Engineer: The target is the 27 kD subunit of NADH:ubiquinone oxidoreductase from Eggerthellaceae, or possibly one domain of it.

Target sequence: MKQTFEDITIDQIVDLAAQKKEAGARAVQIHCTNTEEGVLVTYTFCHDGVDDVYENYQVHGVTPDTPLPSLQGMYLGLFPFENEAVDLFGLRVEGMVLDFAGRFYDLVEKAPMTVITPAQKAAREKAARLAKAKEARAARETASKEGE

The starting design is a 94-residue minibinder: SKRWKFLIQALLSEAAADYNIEGLEIAGLKTPEEYADFALDQALKLLEKYGSEEDVKEFKKNLADLRKRAIAFIKSGKGEVAKVRKEQYERQLN

Predicted structure:
């Protein structure tokens, strides 16, 4: 498939999403990756009828102190990815319609996945391990992109 | 009702992407069965909180078939989000 990448800022996210929705584009995902400067947040859109082209808009250096606006009001199907950003990456996402309040991920046991210990603590520990793995991958991509 | 199908599709797209990322273990999830059960449990939680009693009944009525299809979908690695993320990770590695 073909993908394009463009950098944006947090204050551009809502207007971008509104423009994409008006154009009939589909929101595909939100992908978070840890970097040395914070979380890299990638918003992916696709215009149906354009073969295998995915448009990616990237916000660099996102932290819990820089909350993201929820896009669920325009694209409800982004709810798993927005809750993932909260649970795994410790980000704040404001205005979510479908909000698991930091309890999207739980510890897995033989019984149904119900939180027995504070899910937030377990998710933070998981996020730290996933962040290290993703940060190593993101650092390699950043070095490759700068060398271009 | 098609509302629970929408919720399941969104949740499975995310779960399939997470399952197919080498070296990621989320909340102790490893097998396609565990990822499928996680996604279906989250869908049920949403239906119980925001859906109708009819939505919950229809979801539970179809649960065994949904689980089988969810496992197959996750195993396939053919989900759109999984494919998009896989190429993004491969780009990061190069």
């Amino acid at each position: 498939m073909k993908q394009t990448f463009e950098d944006i800022t947090i204050d551009q996210i809502v207007d971008l999403a509104a423009q994409k929705k008006e154009a009939g584009a589909r929101a595909v995902q939100i992908h978070c990756t840890n970097t040395e400067e914070g979380v890299l947040v990638t918003y992916t859109f696709c215009h149906d009828g354009v073969d295998d082209v995915y448009e990616n808009y990237q916000v660099h250096g996102v932290t819990p102190d820089t909350p993201l606006p929820s896009l669920q009001g325009m694209y409800l199907g982004l709810f798993p990815f927005e809750n993932e950003a909260v649970d795994l990456f410790g980000l704040r996402v404001e205005g979510m319609v479908l909000d698991f309040a930091g309890r999207f991920y739980d510890l897995v046991e033989k019984a149904p996945m119900t939180v027995i210990t504070p899910a937030q603590k377990a998710a933070r520990e998981k996020a730290a391990r996933l962040a290290k793995a993703k940060e190593a991958r993101a650092a390699r991509e950043t070095a490759s992109k700068e060398g271009e | 009702s098609k509302r629970w199908k929408f919720l399941i599709q969104a949740l499975l797209s995310e779960a399939a992407a997470d399952y197919n990322i080498e070296g990621l273990e989320i909340a102790g999830l490893k097998t396609p069965e565990e990822y499928a059960d996680f996604a279906l449990d989250q869908a049920l939680k949403l239906l119980e909180k925001y859906g109708s009693e009819e939505d919950v009944k229809e979801f539970k009525k179809n649960l065994a078939d949904l689980r089988k299809r969810a496992i197959a979908f996750i195993k396939s690695g053919k989900g759109e989000v999984a494919k998009v993320r896989k190429e993004q990770y491969e780009r990061q590695l190069n």

Where does it sit on the target?

Analyst: It spans two adjoining surfaces. Binder helices 1 and 2 cover a largely hydrophobic patch that includes target Phe79, Pro80, Phe100, Phe104 and Tyr105. Helix 4 lies against strands bearing target Arg26, Gln29, His31 and Tyr54, and both helices 1 and 4 approach target Glu84. All structures and binding effects here are predicted by computation rather than measured.

Engineer: What does Glu14Gln do in binder helix 1?

Analyst: It is predicted to improve binding. Glu14 hydrogen-bonds to target Tyr105 but puts a negative charge beside target Glu84. In a shifted pose, the neutral Gln14 still rests on target Pro80 and Phe81, adds packing with Glu84 and Phe104, and hydrogen-bonds to the Pro80 backbone. Relief of charge repulsion is the likely benefit. This mutant becomes the running best.

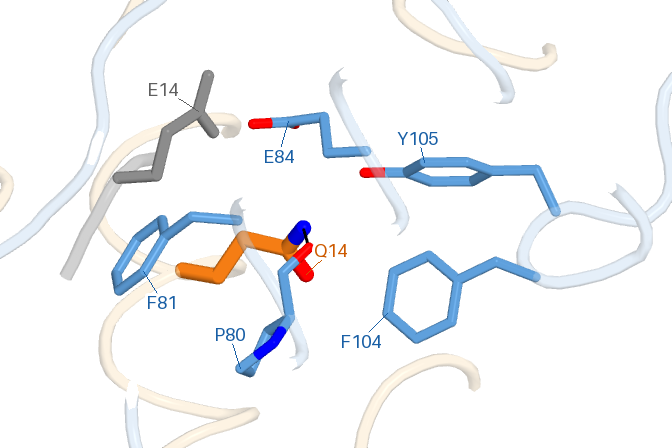
Glu14Gln with target Pro80, Phe81, Glu84, Phe104 and Tyr105, showing the old side chain in gray, the new one in orange and target residues in blue. The close-ups each come from a single predicted structure, whose polar contacts are dashed; the text counts only contacts that most of the models share.

Engineer: How about Phe6Ile with Glu25Leu?

Analyst: Predicted binding is about the same, so neither is kept. Ile6 in helix 1 gives up the ring's contact with target Leu76 and Gly77, while loop position 25 has no lasting contact either way. That edge of the patch seems dispensable.

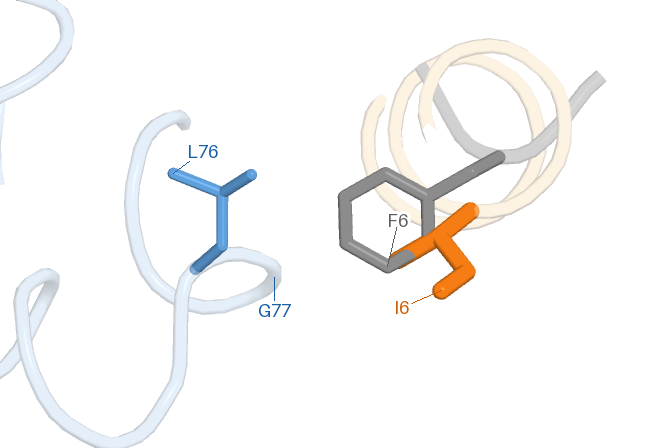
Phe6Ile beside target Leu76 and Gly77.

Engineer: What follows from Gln14Thr, Leu46Ile, Arg91Phe and Gln92Phe together?

Analyst: The calculation strongly disfavors them. The pose shifts, and the shorter Thr14 lacks the hydrogen bond to the target Pro80 backbone. In helix 4, Phe92 trades a hydrogen bond with target Thr33 for packing against target Phe5 and Leu40. Positions 46 and 91 keep their partners. Lost polar contacts may be the cost, but no single substitution can be blamed.

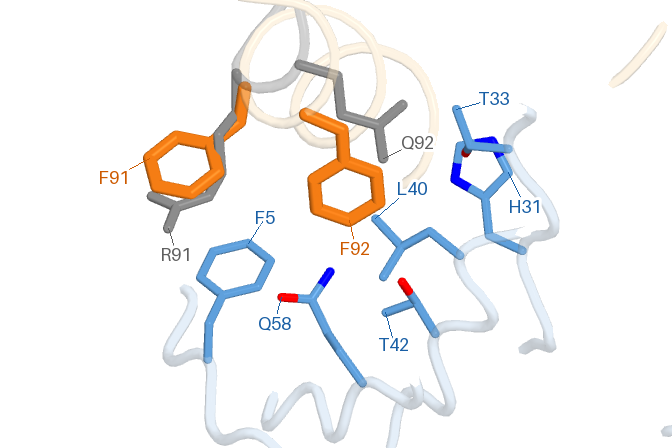
Gln92Phe and Arg91Phe near target Phe5, Thr33 and Leu40, with the old binder laid onto the new pose.

Engineer: And Glu25Leu, Glu80Gln, Arg85Ser and Tyr89Gln?

Analyst: This mutant is expected to be a much weaker binder. In the running best, Glu80 forms a salt bridge with target Arg26, Arg85 forms another with target Glu84, and Tyr89 hydrogen-bonds to target His31. The mutant adopts a different pose in which all three helix 4 positions disengage and Leu25 only grazes the target. Those polar pairings probably help to position the helix.

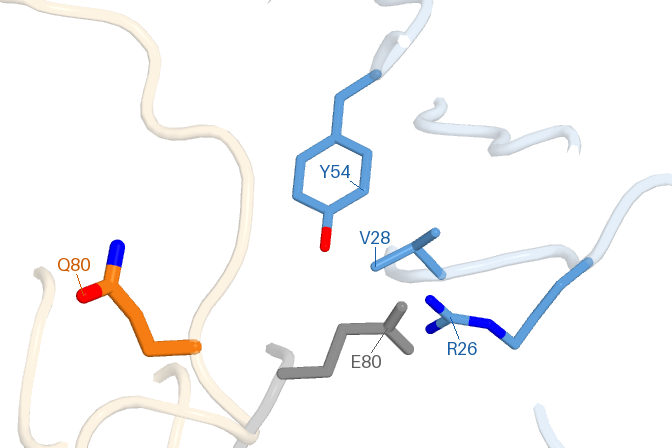
Glu80Gln with target Arg26, Val28 and Tyr54.

Engineer: What about Arg85Ser alone?

Analyst: It is predicted to impair binding severely. Besides pairing with target Glu84, Arg85 hydrogen-bonds to target Gln29 and the Ile30 backbone and lies against His31. Serine has neither the reach nor the charge for that job. The mutant cannot be placed reliably, so its contacts are unknown, but the arginine appears to be an anchor.

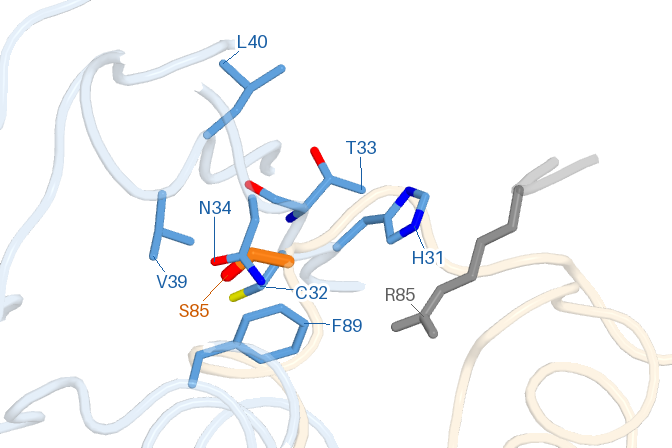
Arg85Ser laid onto the earlier design's pose, near target His31, Thr33 and Phe89.

Engineer: How does Ala27Gly fare in the binder's loop?

Analyst: The calculation has no real preference, and Ala27 stays. Removing the methyl group ends its contact with target Tyr105, while the pose shifts and binder Gln14 gains a hydrogen bond to that tyrosine. The two effects may offset each other.

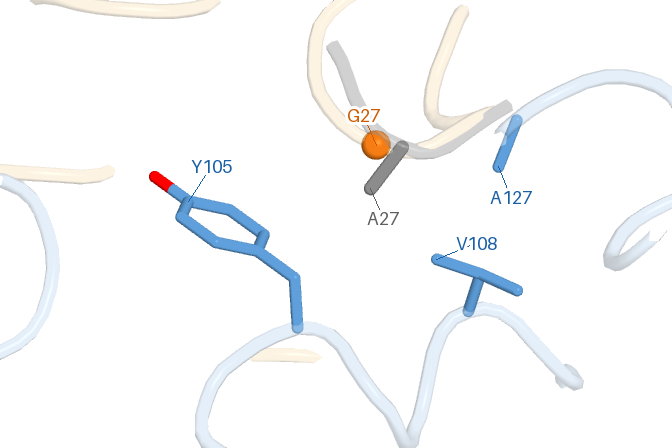
Ala27Gly near target Tyr105 and Val108, with the old binder laid onto the new pose.

Engineer: Suppose the substitutions are Gln14Tyr and Phe38Tyr.

Analyst: The pair is heavily disfavored by the calculation. Tyr14 exchanges the bond to the target Pro80 backbone for bonds to target Glu84 and Tyr105. In helix 2, Tyr38 hydrogen-bonds to the backbone of target Phe104, a residue Phe38 packs against. The pose shifts, binder Asp18 loses its bond to target Tyr105, and binder Gln42 leaves target Phe100. The new hydrogen bonds apparently fail to pay for the rearrangement.

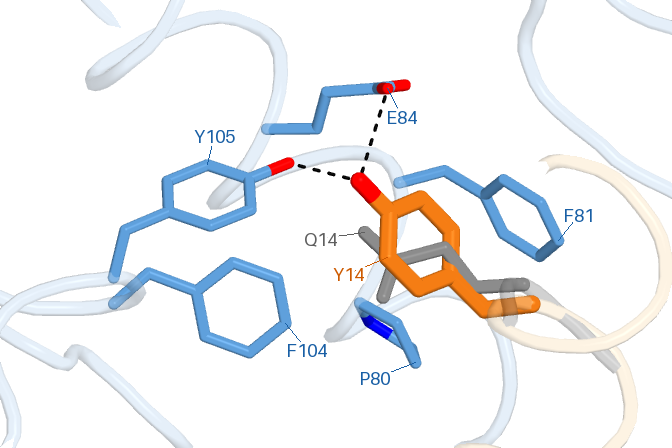
Gln14Tyr among target Pro80, Glu84 and Tyr105, with the old binder laid onto the new pose.

Engineer: What is the result of Phe6Leu, Leu7Gln, Gln42Met and Lys83Glu?

Analyst: A weaker binder is expected. Leu6 loses touch with the target, Gln7 brings a polar amide against target Leu76 and Phe79, and Met42 cannot make glutamine's hydrogen bond to the target Phe104 backbone. Glu83 settles against target Met1, but binder Ala10, Gln14 and Leu46 each lose an aromatic partner. Poorer coverage of the hydrophobic patch is a plausible cause.

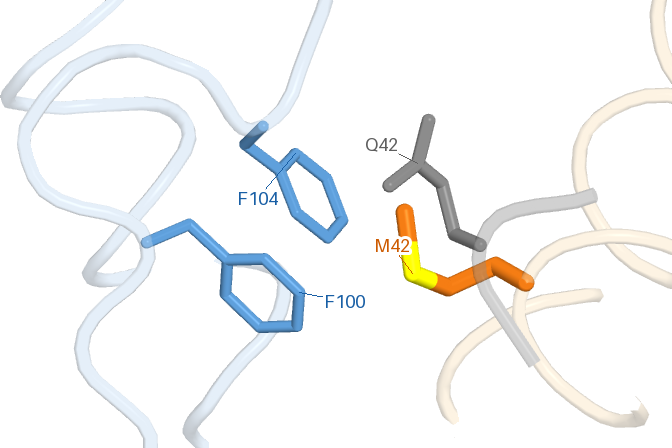
Gln42Met beside target Phe100 and Phe104.

Engineer: And Leu7Gln by itself?

Analyst: It is predicted to impair binding greatly. Leu7 offers target Phe79 a nonpolar surface. Gln7 still reaches that ring, and Leu76 too, but the pose shifts and binder Phe6, Ala10 and Asp18 all lose contacts. Burying an amide without a hydrogen-bond partner is probably costly. The contacts do not make clear why the previous mutant, which includes this substitution, suffers less.

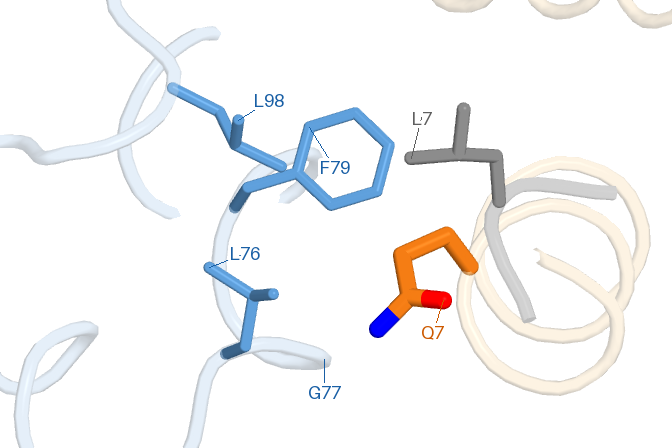
Leu7Gln near target Leu76, Phe79 and Leu98, with the old binder laid onto the new pose.

Engineer: What happens with Asp18Arg, Asn20Ala, Ile21Gln and Gln42Ser?

Analyst: The calculation favors this mutant, and all four substitutions join Gln14 in the running best. Asp18 bonds to target Tyr105 but sits near the like-charged target Glu84, whereas Arg18 lies against target Glu84 and Leu88. Loop position 21, previously unengaged, gains a hydrogen bond to target His31. Ala20 makes no contact, and Ser42 keeps target Phe100 while losing the backbone bond to Phe104. Better charge matching and the new loop bond are likely contributors, though neither is isolated.

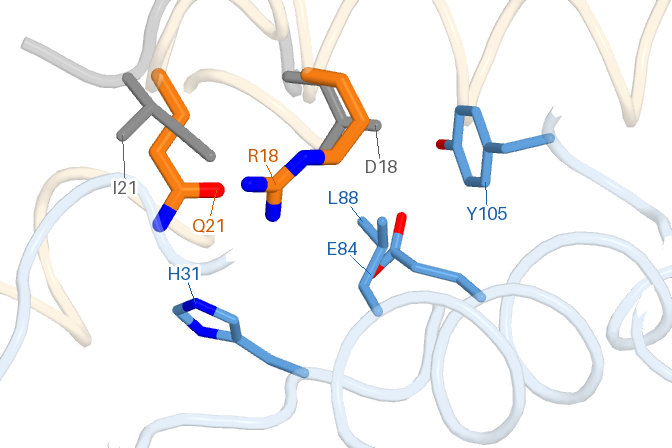
Asp18Arg and Ile21Gln with target His31, Glu84, Leu88 and Tyr105.

Engineer: How do Phe6Trp, Gln21Thr, Glu80Tyr and Val81Tyr compare with that?

Analyst: They are expected to give a far weaker binder. Tyr80 retains packing on target Val28 and Tyr54 but forfeits the salt bridge to Arg26 and the hydrogen bond to Tyr54. Thr21 scarcely reaches target His31, Trp6 leaves target Gly77, and Tyr81 leaves target Phe81. The shifted pose also breaks the backbone bond from binder Val84 to target Gln3. Added bulk seems a poor exchange for these polar links.

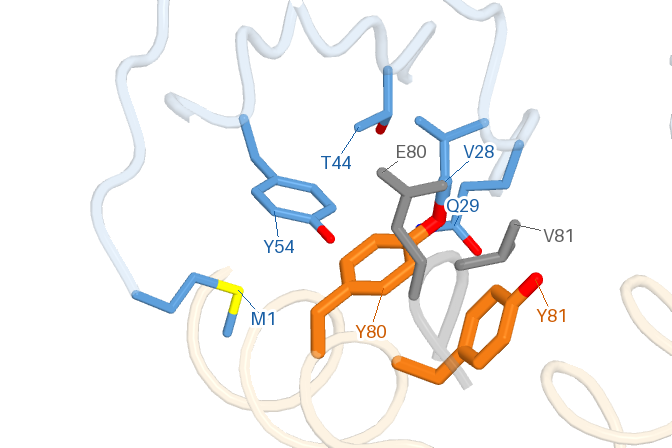
Glu80Tyr and Val81Tyr near target Val28, Gln29 and Tyr54, with the old binder laid onto the new pose.

Engineer: What about Ile26Ser with Glu80Val?

Analyst: These are strongly disfavored by the calculation. Ser26 loses the loop's contact with target Pro112. Val80 merely rests on target Tyr54, without glutamate's hydrogen bond or its salt bridge to target Arg26. This again suggests that the acid matters, although the loop substitution may share the blame.

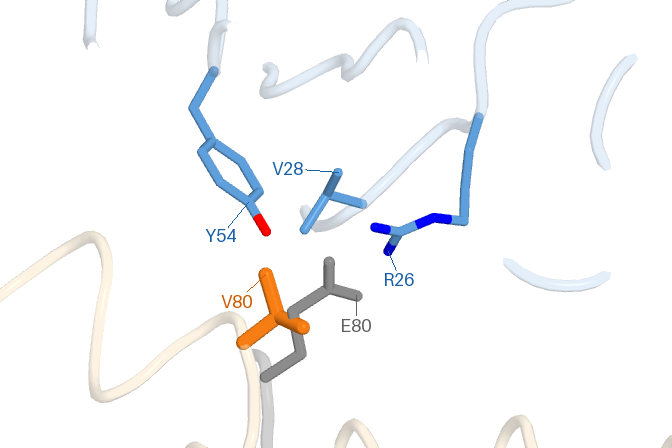
Glu80Val with target Arg26, Val28 and Tyr54.

Engineer: And Ala27Glu with Phe38Tyr?

Analyst: That combination is predicted to impair binding. Glu27 lacks alanine's contact with target Tyr105, while Tyr38 keeps both target Phe104 and Tyr105. Since Ala27Gly loses the same contact without penalty, the added charge or hydroxyl may be responsible, but the contacts do not settle it.

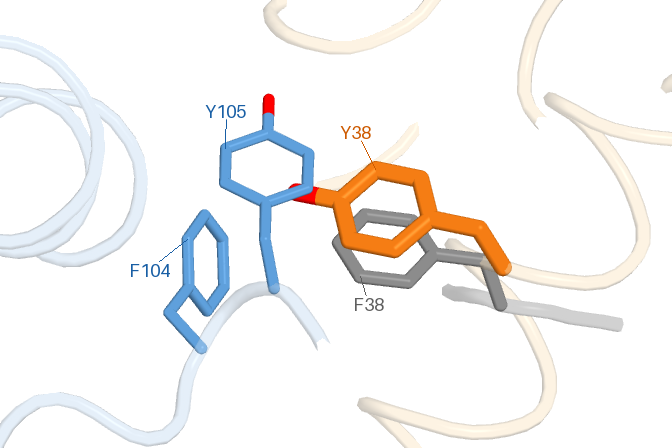
Phe38Tyr against target Phe104 and Tyr105.

Engineer: What does Gln14Tyr do on its own?

Analyst: Binding is predicted to be essentially unchanged, so Gln14 stays. In this running best, glutamine already hydrogen-bonds to target Glu84 and Tyr105, and tyrosine does likewise, though binder Arg18 loses contact with target Leu88. That casts suspicion on Phe38Tyr in the earlier double tyrosine mutant, with the caveat that the surrounding sequence differs.

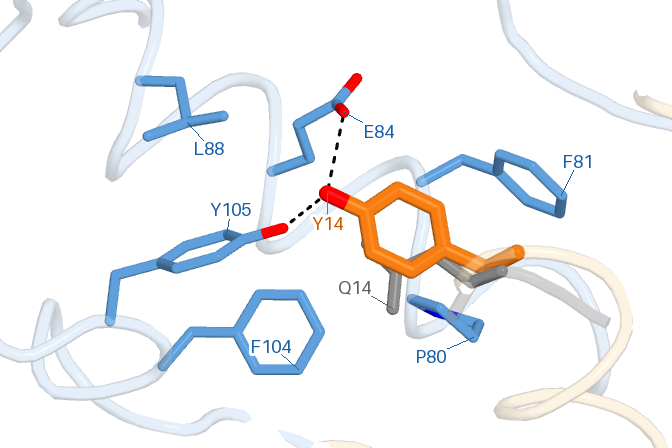
Gln14Tyr among target Pro80, Phe81, Glu84, Leu88, Phe104 and Tyr105.

Engineer: How does Gln14Trp fare alongside Arg91Tyr?

Analyst: The mutant is expected to bind much more weakly. Trp14 keeps the hydrogen bond to target Glu84 but loses the one to Tyr105, and Tyr91 lies on target Phe5 as arginine does. Binder Arg18, Leu29 and Gln92 each lose packing. The large indole may disturb its neighbors, but both mutants with an aromatic residue at 91 fare badly, so either position could be responsible.

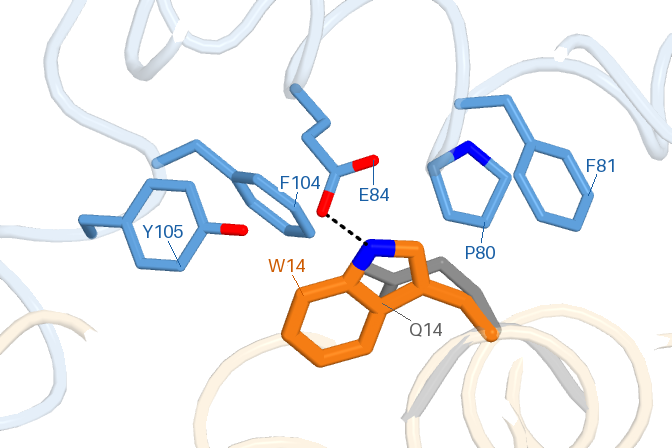
Gln14Trp near target Phe81, Glu84 and Tyr105, with the old binder laid onto the new pose.

Engineer: What comes of Arg3Phe and Leu24Lys?

Analyst: They are predicted to improve binding, and both enter the running best. Neither position 3 in helix 1 nor position 24 in the loop touches the target consistently, before or after. Binder Phe6 does gain contact with target Phe79, so the effect may be indirect, but the contacts explain little.

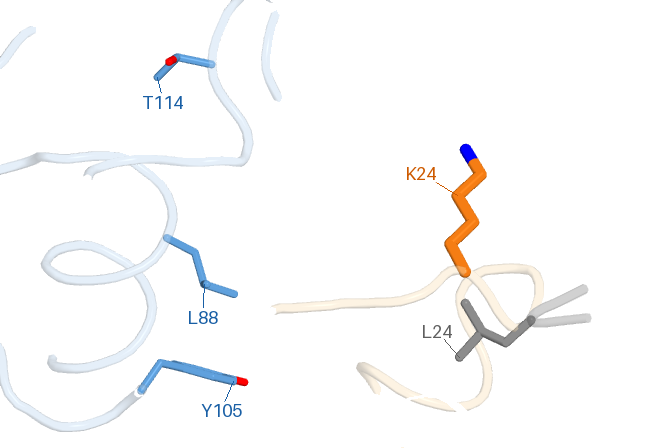
Leu24Lys with target Leu88, Tyr105 and Thr114.

Engineer: And Lys60Ile with Ala64Ser, in helix 3?

Analyst: The calculation rates them about level with the running best, and they are not carried forward. Neither position engages the target in either form. The pose shifts and binder Gln92 leaves target Thr33, apparently at little cost.

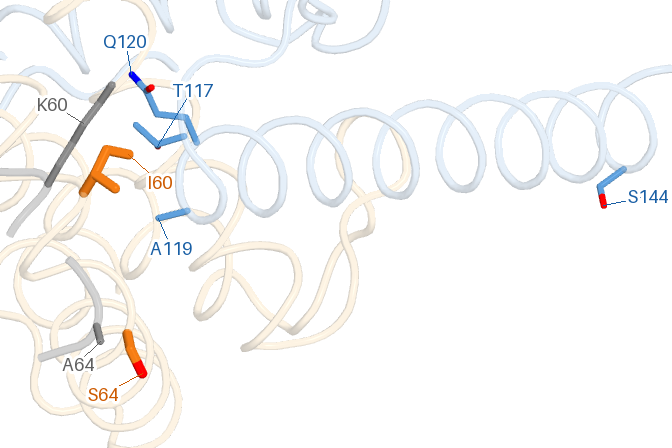
Lys60Ile and Ala64Ser with target Thr117, Ala119, Gln120 and Ser144.

Engineer: What about Glu25Arg, Glu80Leu, Lys83Tyr and Glu87Arg?

Analyst: Together they are predicted to impair binding sharply. The binder takes a different pose, with none of the four new residues in steady contact. Glu80's links to target Arg26 and Tyr54 disappear, as does Glu87's hydrogen bond to target Gln3. Helix 4 probably loses the pairings that hold it in register, although the large change in net charge could also contribute.

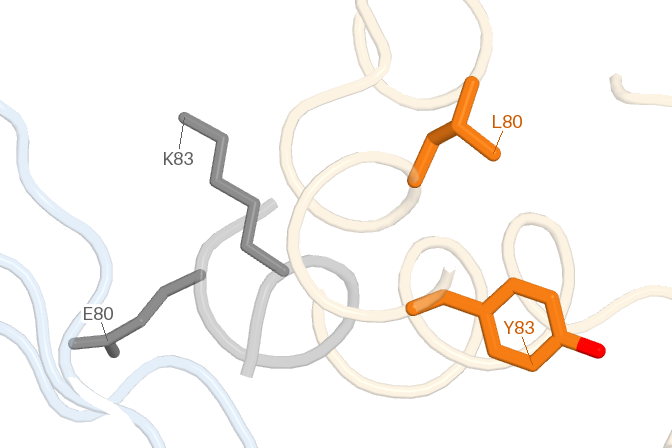
Glu80Leu and Lys83Tyr, with the old binder laid onto the new pose.

Engineer: Which design comes out best overall?

Analyst: The one carrying Arg3Phe, Glu14Gln, Asp18Arg, Asn20Ala, Ile21Gln, Leu24Lys and Gln42Ser. It is expected to be a far stronger binder than the starting design, and its interface is predicted with confidence.

Its sequence is: SKFWKFLIQALLSQAAARYAQEGKEIAGLKTPEEYADFALDSALKLLEKYGSEEDVKEFKKNLADLRKRAIAFIKSGKGEVAKVRKEQYERQLN

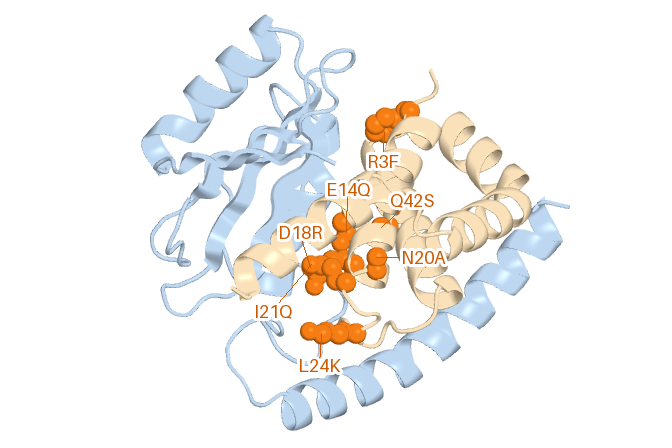
The whole final complex, with the target in pale blue, the binder in pale orange and side chains that differ from the start as orange spheres.

Engineer: So what does this target want from a binder?

Analyst: Around target Glu84, the predictions favor neutral hydrogen-bonding or positive side chains. In the final design, Gln14 hydrogen-bonds to it, and Arg18 and Arg85 both form salt bridges with it. Single substitutions support Gln14 and Arg85 directly, and tyrosine is tolerated at 14 in the design that has Arg18.

On the hydrophobic patch, they favor nonpolar cover: Leu7, Ala10, Leu11 and Leu46 around target Phe79, and Phe38 against target Phe104 and Tyr105. The evidence is clearest for Leu7, while position 6 seems more forgiving.

Along the strands, they favor matched polar partners: Glu80 for target Arg26 and Tyr54, Arg85 for target Gln29, and Gln21 for target His31. Support for Glu80 and Gln21 comes only from combined substitutions, and binder Gln88 makes a hydrogen-bond network there that no mutant tests.

The predictions argue against an acid next to target Glu84, a polar residue at binder position 7, or shortening Arg85. Less directly, they also argue against replacing Glu80, adding a hydroxyl to Phe38, or putting an aromatic ring at binder position 91.